# Fitting an antibody to a Salmonella regulatory protein

A leucine on one helix of this Salmonella enterica regulatory protein is surrounded by residues from both chains of our starting antibody Fv. The site extends from there to neighboring helices and a glycine-rich turn.

Target: MGSKGANKSFDYNLIKILDAVILSGNAAMAAKKLGITPAAVSLALKRLQSYYPEELFSRGKGGLIPTAKAVDIHQNFSQVMKLVDDTFLCNSKKR

Starting antibody: VH: DVQLQQSGAELVRPGASVKLSCKASGYDFKTIRMHWVKQTPVHGLEWIGAIVPPSGRAAYSQKFKGKATKTADKSSSTAYMELRSLTSEDSAVYYCTIAGFGYNGFAYWGQGTLVTVSS VL: DIVMTQSPKSMSMSVGERVTLSCKASENVDDYLSWYQQKPEQSPKLLIYGASTRFTGVPDRFTGSGSATDFTLTLSSVQAEDLADYYCGQSLDFPLTFGAGTKLELK

Structure prediction before any mutation:
């Protein structure tokens, strides 16, 4: 990875972007789920890619194909998202 | 080469639970979401949900939230779907399916599992 | 949810005739529209994805067209083996949804 991305703050919104893309398999569907444009999703994926020397996605007909690296990252991000979701929904589920 | 082999037909009583399986081969199981689809004569094809096998991250149709639970075991390349509190409305053929690599359509389907719920 | 409406419900045709099946989405689905063929006692088979791209092995007589909300599947010359149910499905928004199907029968 060298110096690329090493001096920049990580944008935590990228966690949600990756999750939506992995779950849906295409930028348009992820964008609709997130309430943003497909171009914004693509830009966010490029920013996420800048943190890793390994390719995170390959392009196929009609969709994005995650690599093993992207899936590993997503697994860790999913744990973070679960913690956030559990904390945010605490009022009815704290019993 | 892609194959989705589903578990056999189930005859179950109302109120019981059933766990269906879908064994995948011919592709990298952990990189492709597994989808489940219900088919009945009355309602046709209904999407139940999808799962990302390594993380267990899942999406559910609202209709099936609470009815269906999806899991996956990457070591055996098998996806599971549990249906609980069965009623006659759950009698159907259940398919597992995946999009092809780079396609946004469901290119590969299991053979289907018939679930019959009878009193 | 995006409602997919197919017409006609059923259709009887002679071998060699041109047939057109309709699929209408309640919201814009861009080109995230697929067509499936299902024969009795079989799983659905993908025919068309991306509104107009034939899946591998699908005969040239099957043509998908349309975008946004209005889609068609055209069989240029119906064959005996085309007796089946035909479904459209959208893949732009969760939940993924399918049309109720069109049954194609031969006279």
């Amino acid at each position: 990875m060298g110096s690329k991305g090493a001096n920049k703050s990580f944008d935590y919104n990228l966690i949600k972007i990756l999750d939506a893309v992995i779950l849906s398999g295409n930028a348009a569907m992820a964008a609709k789920k997130l309430g943003i444009t497909p171009a914004a999703v693509s830009l966010a994926l490029k920013r996420l890619q800048s943190y890793y020397p390994e390719e995170l996605f390959s392009r196929g007909k009609g969709g994005l194909i995650p690599t093993a690296k992207a899936v590993d990252i997503h697994q860790n991000f999913s744990q973070v998202m679960k913690l956030v979701d559990d904390t945010f929904l605490c009022n009815s589920k704290k019993r | 080469d892609v194959q989705l082999q589903q578990s056999g037909a189930e005859l179950v009583r109302p109120g019981a639970s059933v766990k269906l399986s879908c064994k995948a081969s011919g592709y990298d199981f952990k990189t492709i979401r597994m989808h489940w689809v219900k088919q009945t004569p009355v309602h046709g094809l209904e999407w139940i949900g999808a799962i990302v096998p390594p993380s267990g991250r899942a999406a559910y149709s609202q209709k099936f939230k609470g009815k269906a639970t999806k899991t996956a075991d990457k070591s055996s390349s098998t996806a599971y779907m549990e249906l609980r509190s069965l009623t006659s409305e759950d009698s159907a053929v259940y398919y597992c399916t995946i999009a092809g690599f780079g396609y946004n359509g469901f290119a590969y389907w299991g053979q289907g599992t018939l679930v019959t719920v009878s009193s | 949810d995006i409602v997919m409406t197919q017409s006609p419900k059923s259709m009887s045709m002679s071998v060699g005739e041109r047939v057109t099946l309709s699929c209408k989405a309640s919201e814009n689905v861009d080109d995230y529209l697929s067509w499936y063929q299902q024969k009795p006692e079989q799983s659905p088979k993908l025919l068309i994805y991306g509104a107009s791209t034939r899946f591998t092995g699908v005969p040239d007589r099957f043509t998908g067209s349309g975008s946004a909300t209005d889609f068609t599947l055209t069989l240029s010359s119906v064959q005996a083996e085309d007796l089946a149910d035909y479904y459209c499905g959208q893949s732009l928004d969760f939940p993924l949804t399918f049309g109720a199907g069109t049954k194609l029968e031969l006279k």

All structures and outcomes here are computed by a model, with no assay behind them. Each design is compared with the parent, the best design up to that point. Numbering runs sequentially along each chain rather than following an antibody scheme.

## 1. Heavy-chain Y103P

Tyr103, in CDR-H3, rests against the target's Lys61 and shares a backbone hydrogen bond with it. With proline here, the design ranks far lower, and the model cannot place it reliably. Proline's ring restricts the backbone, which may distort the loop.

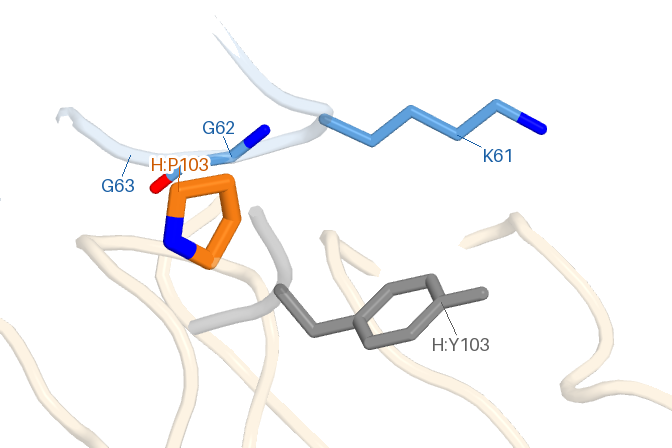
Heavy-chain Y103P overlaid on the parent's pose near target Lys61, Gly62 and Gly63, with the old side chain gray, the new one orange and the target blue. In every panel, a dashed line is a polar contact in that particular model; the text follows the consensus of the predictions, so the two can differ.

## 2. Light-chain F94L

Phe94, in CDR-L3, lies across the target's Leu23 (that surrounded leucine), Ser24 and Met29. Leucine brings a large predicted loss and an uncertain pose. Although still hydrophobic, it probably cannot cover this patch as a broad ring does.

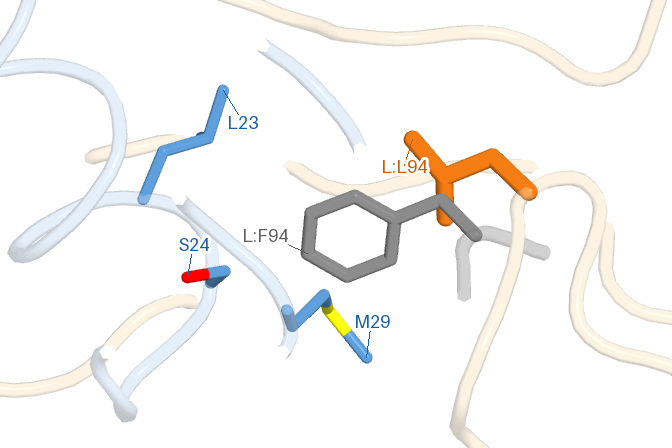
Light-chain F94L beside target Leu23, Ser24 and Met29.

## 3. Heavy-chain F101I

Phe101, in CDR-H3, leans on the target's Ile65. The isoleucine version is less likely to bind, by the model, and has no dependable pose. A shorter, branched side chain may lack the ring's reach.

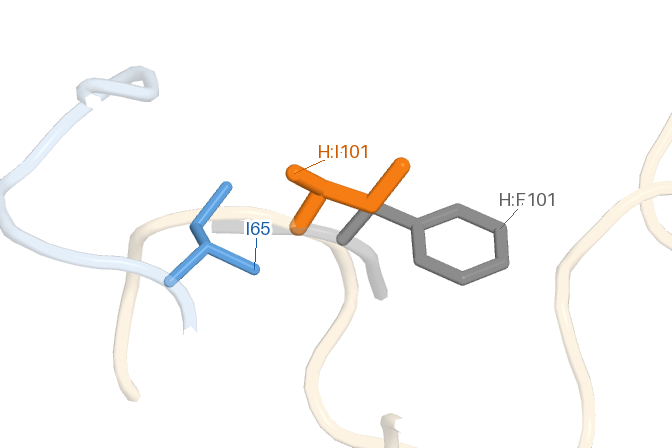
Heavy-chain F101I beside target Ile65.

## 4. Heavy-chain G102P

Gly102 hydrogen-bonds, backbone to backbone, with the target's turn at Lys61, Gly62 and Gly63. Proline is predicted to diminish binding, and the docking becomes unclear. So close an approach may depend on glycine's small size and flexibility.

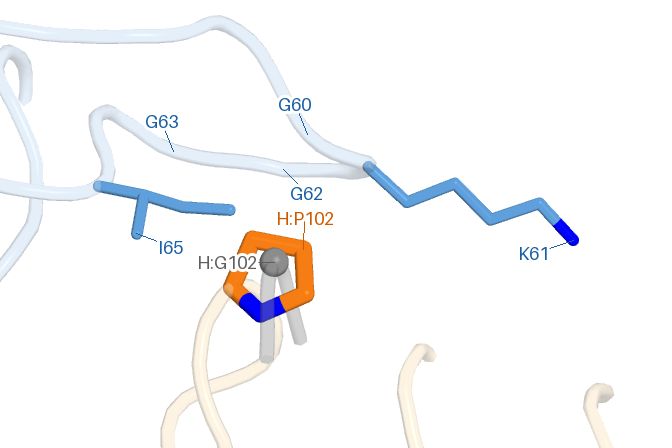
Heavy-chain G102P near target Lys61, Gly62 and Gly63.

## 5. Heavy-chain Y103Q

Glutamine now replaces the tyrosine that packs and hydrogen-bonds with the target's Lys61. The design ranks about level with the parent. Gln103 only grazes the target's Gly62, so the Lys61 contacts look dispensable, and proline's trouble was more likely loop shape.

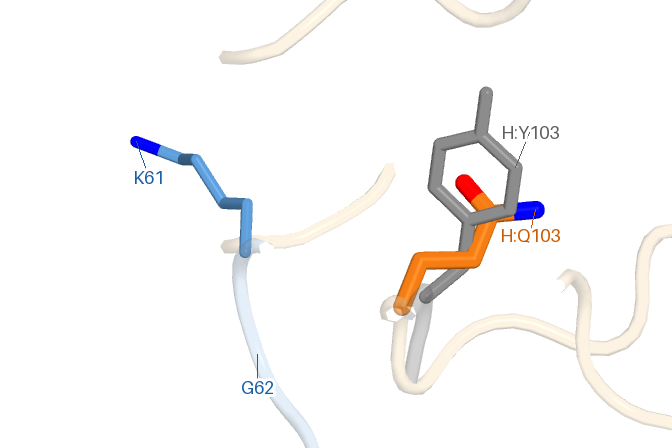
Heavy-chain Y103Q near target Lys61 and Gly62.

## 6. Heavy-chain S55T, A59W and Y103Q

In CDR-H2, Ser55 brushes the target's His74, Gln75 and Ser78, while Ala59 sits against its Leu23. Tyr103 contacts the target's Lys61. Changed together, they give a design predicted to bind much more weakly, with no trustworthy pose. Y103Q was neutral alone, so crowding in CDR-H2 is a plausible cause, though neither change there is isolated.

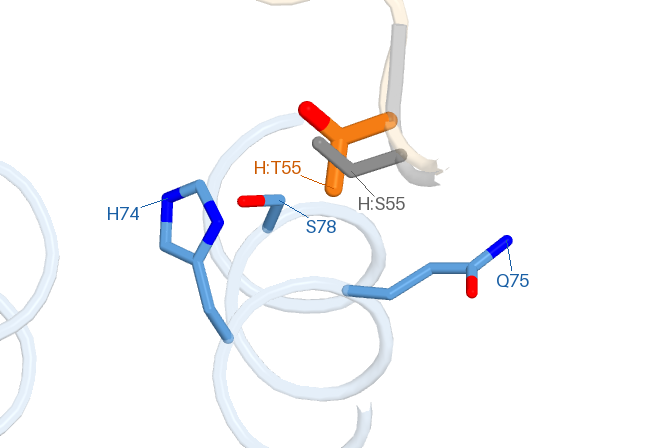
Heavy-chain S55T, one of the combined changes, near target His74, Gln75 and Ser78.

## 7. Heavy-chain R33I

Arg33, in CDR-H1, packs against the target's Leu23 and Ser24 and hydrogen-bonds to their backbone. Isoleucine makes binding far less likely, by the model, which settles on no clear arrangement. Carbonyls at a helix end welcome a positive hydrogen-bond donor, and isoleucine offers none.

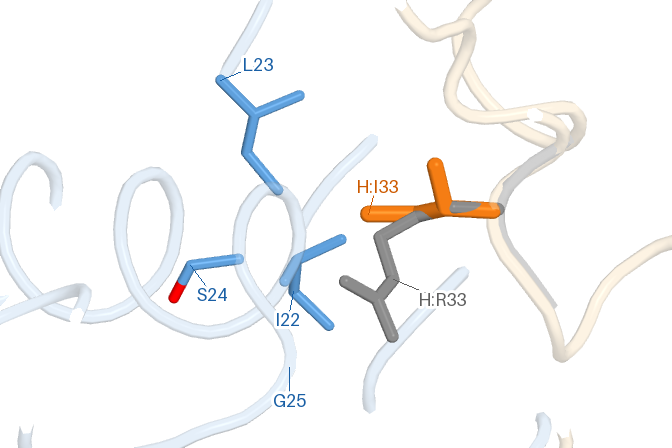
Heavy-chain R33I overlaid on the parent's pose near target Leu23 and Ser24.

## 8. Heavy-chain V52I

Val52, in CDR-H2, nestles among the target's Ile22, Leu23 and His74. Adding one carbon gives a predicted loss and leaves the pose in doubt. Valine may already fill the available space.

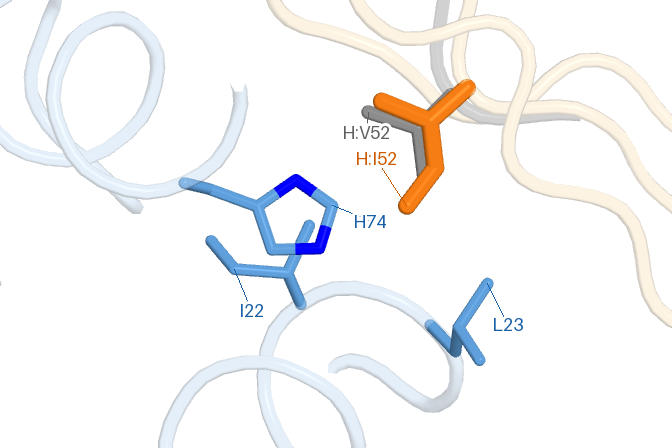
Heavy-chain V52I among target Ile22, Leu23 and His74.

## 9. Heavy-chain G102L

Leucine replaces the glycine whose backbone pairs with the target's Lys61, Gly62 and Gly63. This design ranks lower and cannot be placed with confidence. Unlike proline, leucine keeps its backbone NH, so the shared problem is probably bulk or lost flexibility.

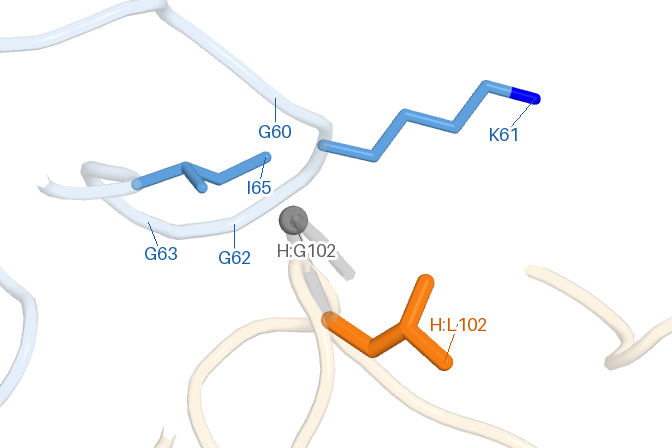
Heavy-chain G102L overlaid on the parent's pose near target Lys61, Gly62 and Gly63.

## 10. Heavy-chain P54G

Pro54, in CDR-H2, presses on the target's Val71, and its backbone hydrogen-bonds to the target's Gln75. Glycine is predicted to boost binding greatly, and this design becomes the parent.

Gly54 itself only skims those residues. However, heavy-chain Ser55 now packs and hydrogen-bonds with the target's His74, while Val52 trades the target's Leu23 for Val71. Removing the rigid ring seems to let the loop settle against this helix.

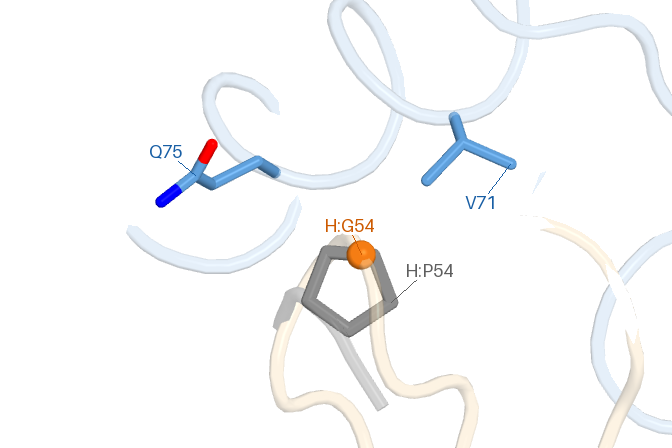
Heavy-chain P54G beside target Val71 and Gln75.

## 11. Heavy-chain G100S and F101Y, light-chain D93G

In the parent, heavy-chain Gly100 has no steady contact, and Phe101 lightly touches the target's Gly60 and Ile65. Light-chain Asp93 rests on the target's Lys32. The combination ranks higher, and all three changes carry forward.

Ser100 still makes no lasting contact, Tyr101 packs on the target's Lys61, and Gly93 just brushes its Met29 and Lys32. Heavy-chain Gly102 swaps a hydrogen bond to the target's Gly63 for one to Asn26, and Arg33 gains one to the target's Ile22 backbone. CDR-H3 may be seated better, but no single change can take the credit.

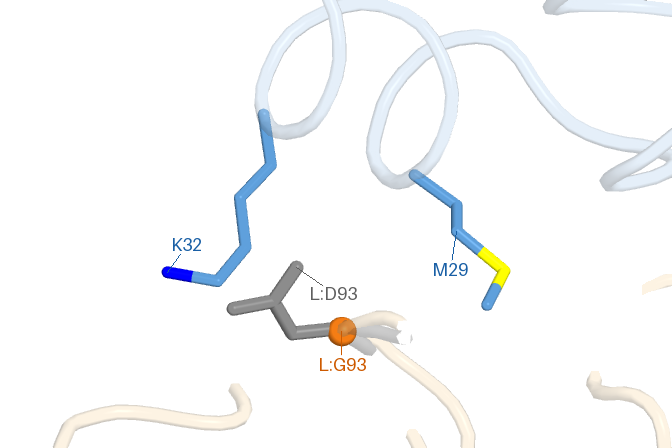
Light-chain D93G, one of the combined changes, near target Met29 and Lys32.

## 12. Heavy-chain R57L, light-chain E27H and L96E

Heavy-chain Arg57 forms a salt bridge with the target's Asp19 and packs along its Leu23 and His74. Light-chain Glu27 pairs with the target's Lys32, and Leu96 touches its Met29. The result is a steep predicted loss, with no reliable pose. Removing two salt bridges and putting a charge beside methionine could each contribute.

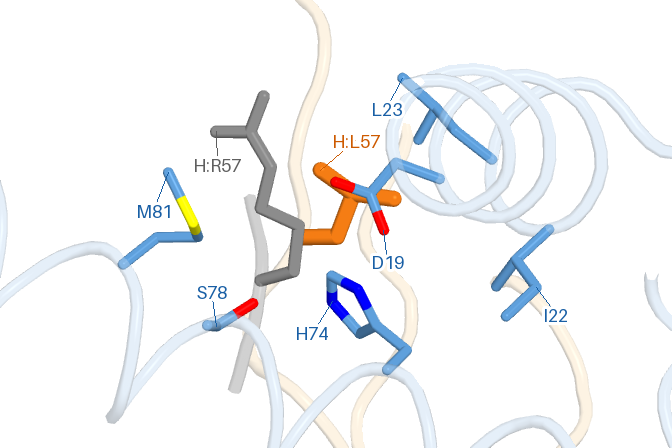
Heavy-chain R57L, one of the combined changes, near target Asp19, Leu23 and His74.

## 13. Heavy-chain K30R, light-chain Y32M and Y49F

Heavy-chain Lys30 touches the target's Val71 and forms a salt bridge with its Asp72. Light-chain Tyr32 covers the target's Asn26 and Ala28, while framework Tyr49 grazes its Lys61. This design is predicted to bind more weakly.

Arg30 keeps only the salt bridge, Met32 scarcely reaches Asn26, and Phe49 loses steady contact. Heavy-chain Gly102 also drops its hydrogen bond to the target's Lys61. Thinner packing may be responsible, though the changes cannot be separated.

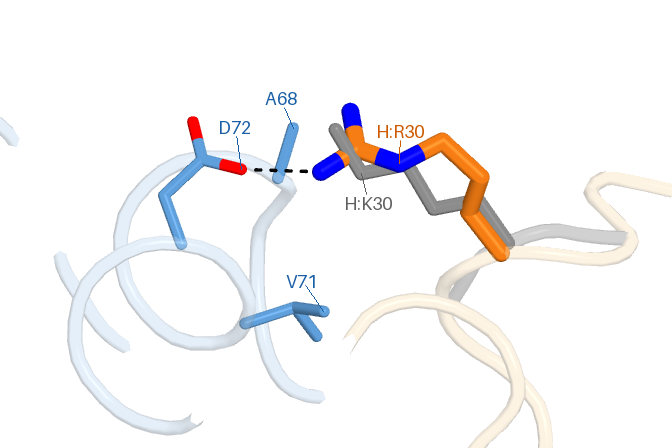
Heavy-chain K30R, one of the combined changes, near target Val71 and Asp72.

## 14. Heavy-chain R33Y

Arg33 now hydrogen-bonds to the backbone of the target's Ile22 and Ser24 and packs on Leu23 and Ser24. With tyrosine, the design ranks far lower and its placement is uncertain. A hydroxyl apparently cannot substitute for arginine's charge and multiple donors, which fits the isoleucine result.

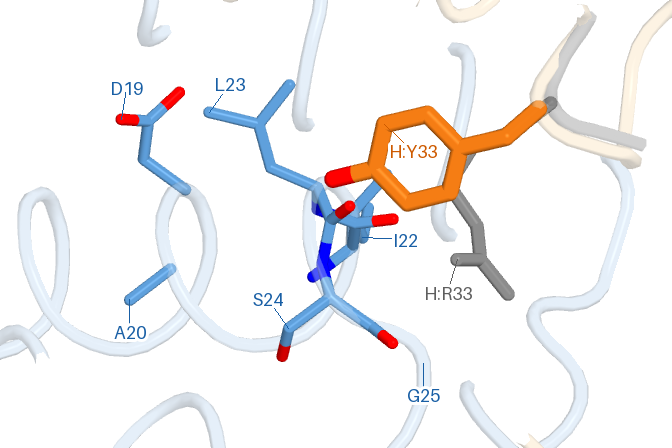
Heavy-chain R33Y overlaid on the parent's pose near target Ile22, Leu23 and Ser24.

## 15. Heavy-chain I32Y

Ile32, in CDR-H1, has no steady contact with the target. Tyrosine brings a predicted gain and is kept.

Tyr32 barely reaches the target's Ile65, but heavy-chain Tyr101 now packs on the target's Ile22, Gly25 and Ile65. The new ring may help position Tyr101. The gain comes even though heavy-chain Lys30 loses the target's Val71 and Asp72, and Arg33 its bond to Ile22.

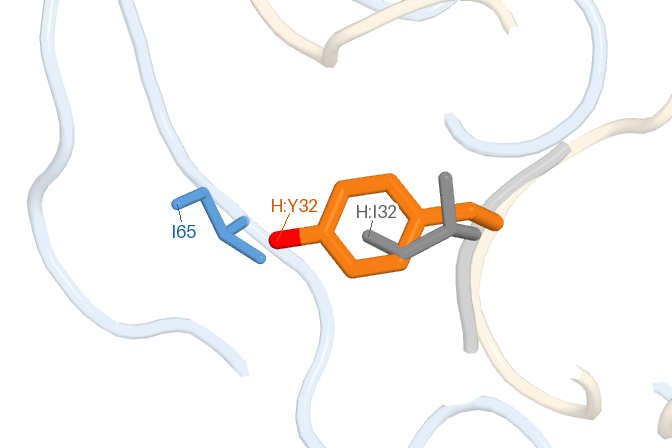
Heavy-chain I32Y near target Ile65.

## What this target wants

Design 15 is the best overall, combining heavy-chain I32Y, P54G, G100S and F101Y with light-chain D93G. It ranks far higher than the start, with a confidently predicted interface.

Final antibody: VH: DVQLQQSGAELVRPGASVKLSCKASGYDFKTYRMHWVKQTPVHGLEWIGAIVPGSGRAAYSQKFKGKATKTADKSSSTAYMELRSLTSEDSAVYYCTIASYGYNGFAYWGQGTLVTVSS VL: DIVMTQSPKSMSMSVGERVTLSCKASENVDDYLSWYQQKPEQSPKLLIYGASTRFTGVPDRFTGSGSATDFTLTLSSVQAEDLADYYCGQSLGFPLTFGAGTKLELK

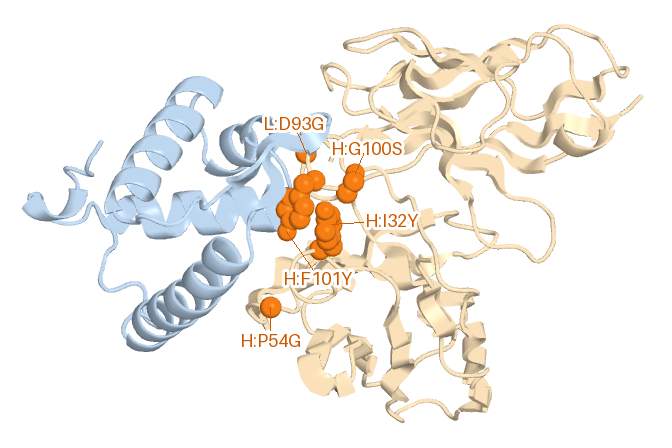
The final complex, with the target pale blue, the antibody pale orange and side chains that differ from the start as orange spheres.

Around the target's Leu23 and Ser24, the predictions favor heavy-chain Arg33 for backbone hydrogen bonds and a compact Val52 for packing. They also favor aromatic rings at light-chain 94, against the target's Met29, and heavy-chain 101, against its Ile65, with heavy-chain Tyr32 nearby. Glycine suits heavy-chain 54 and 102, where the loops appear to need room or flexibility.

With less certainty, since they were changed only in groups, the model supports keeping heavy-chain Arg57 and light-chain Glu27 opposite the target's Asp19 and Lys32, along with small heavy-chain Ser55 and Ala59 and light-chain Tyr32 and Leu96.

Heavy-chain 103 tolerates glutamine. The predictions argue against proline at heavy-chain 54, 102 or 103, extra bulk at 52 or 102, and trading the key arginine or aromatic rings for aliphatic side chains.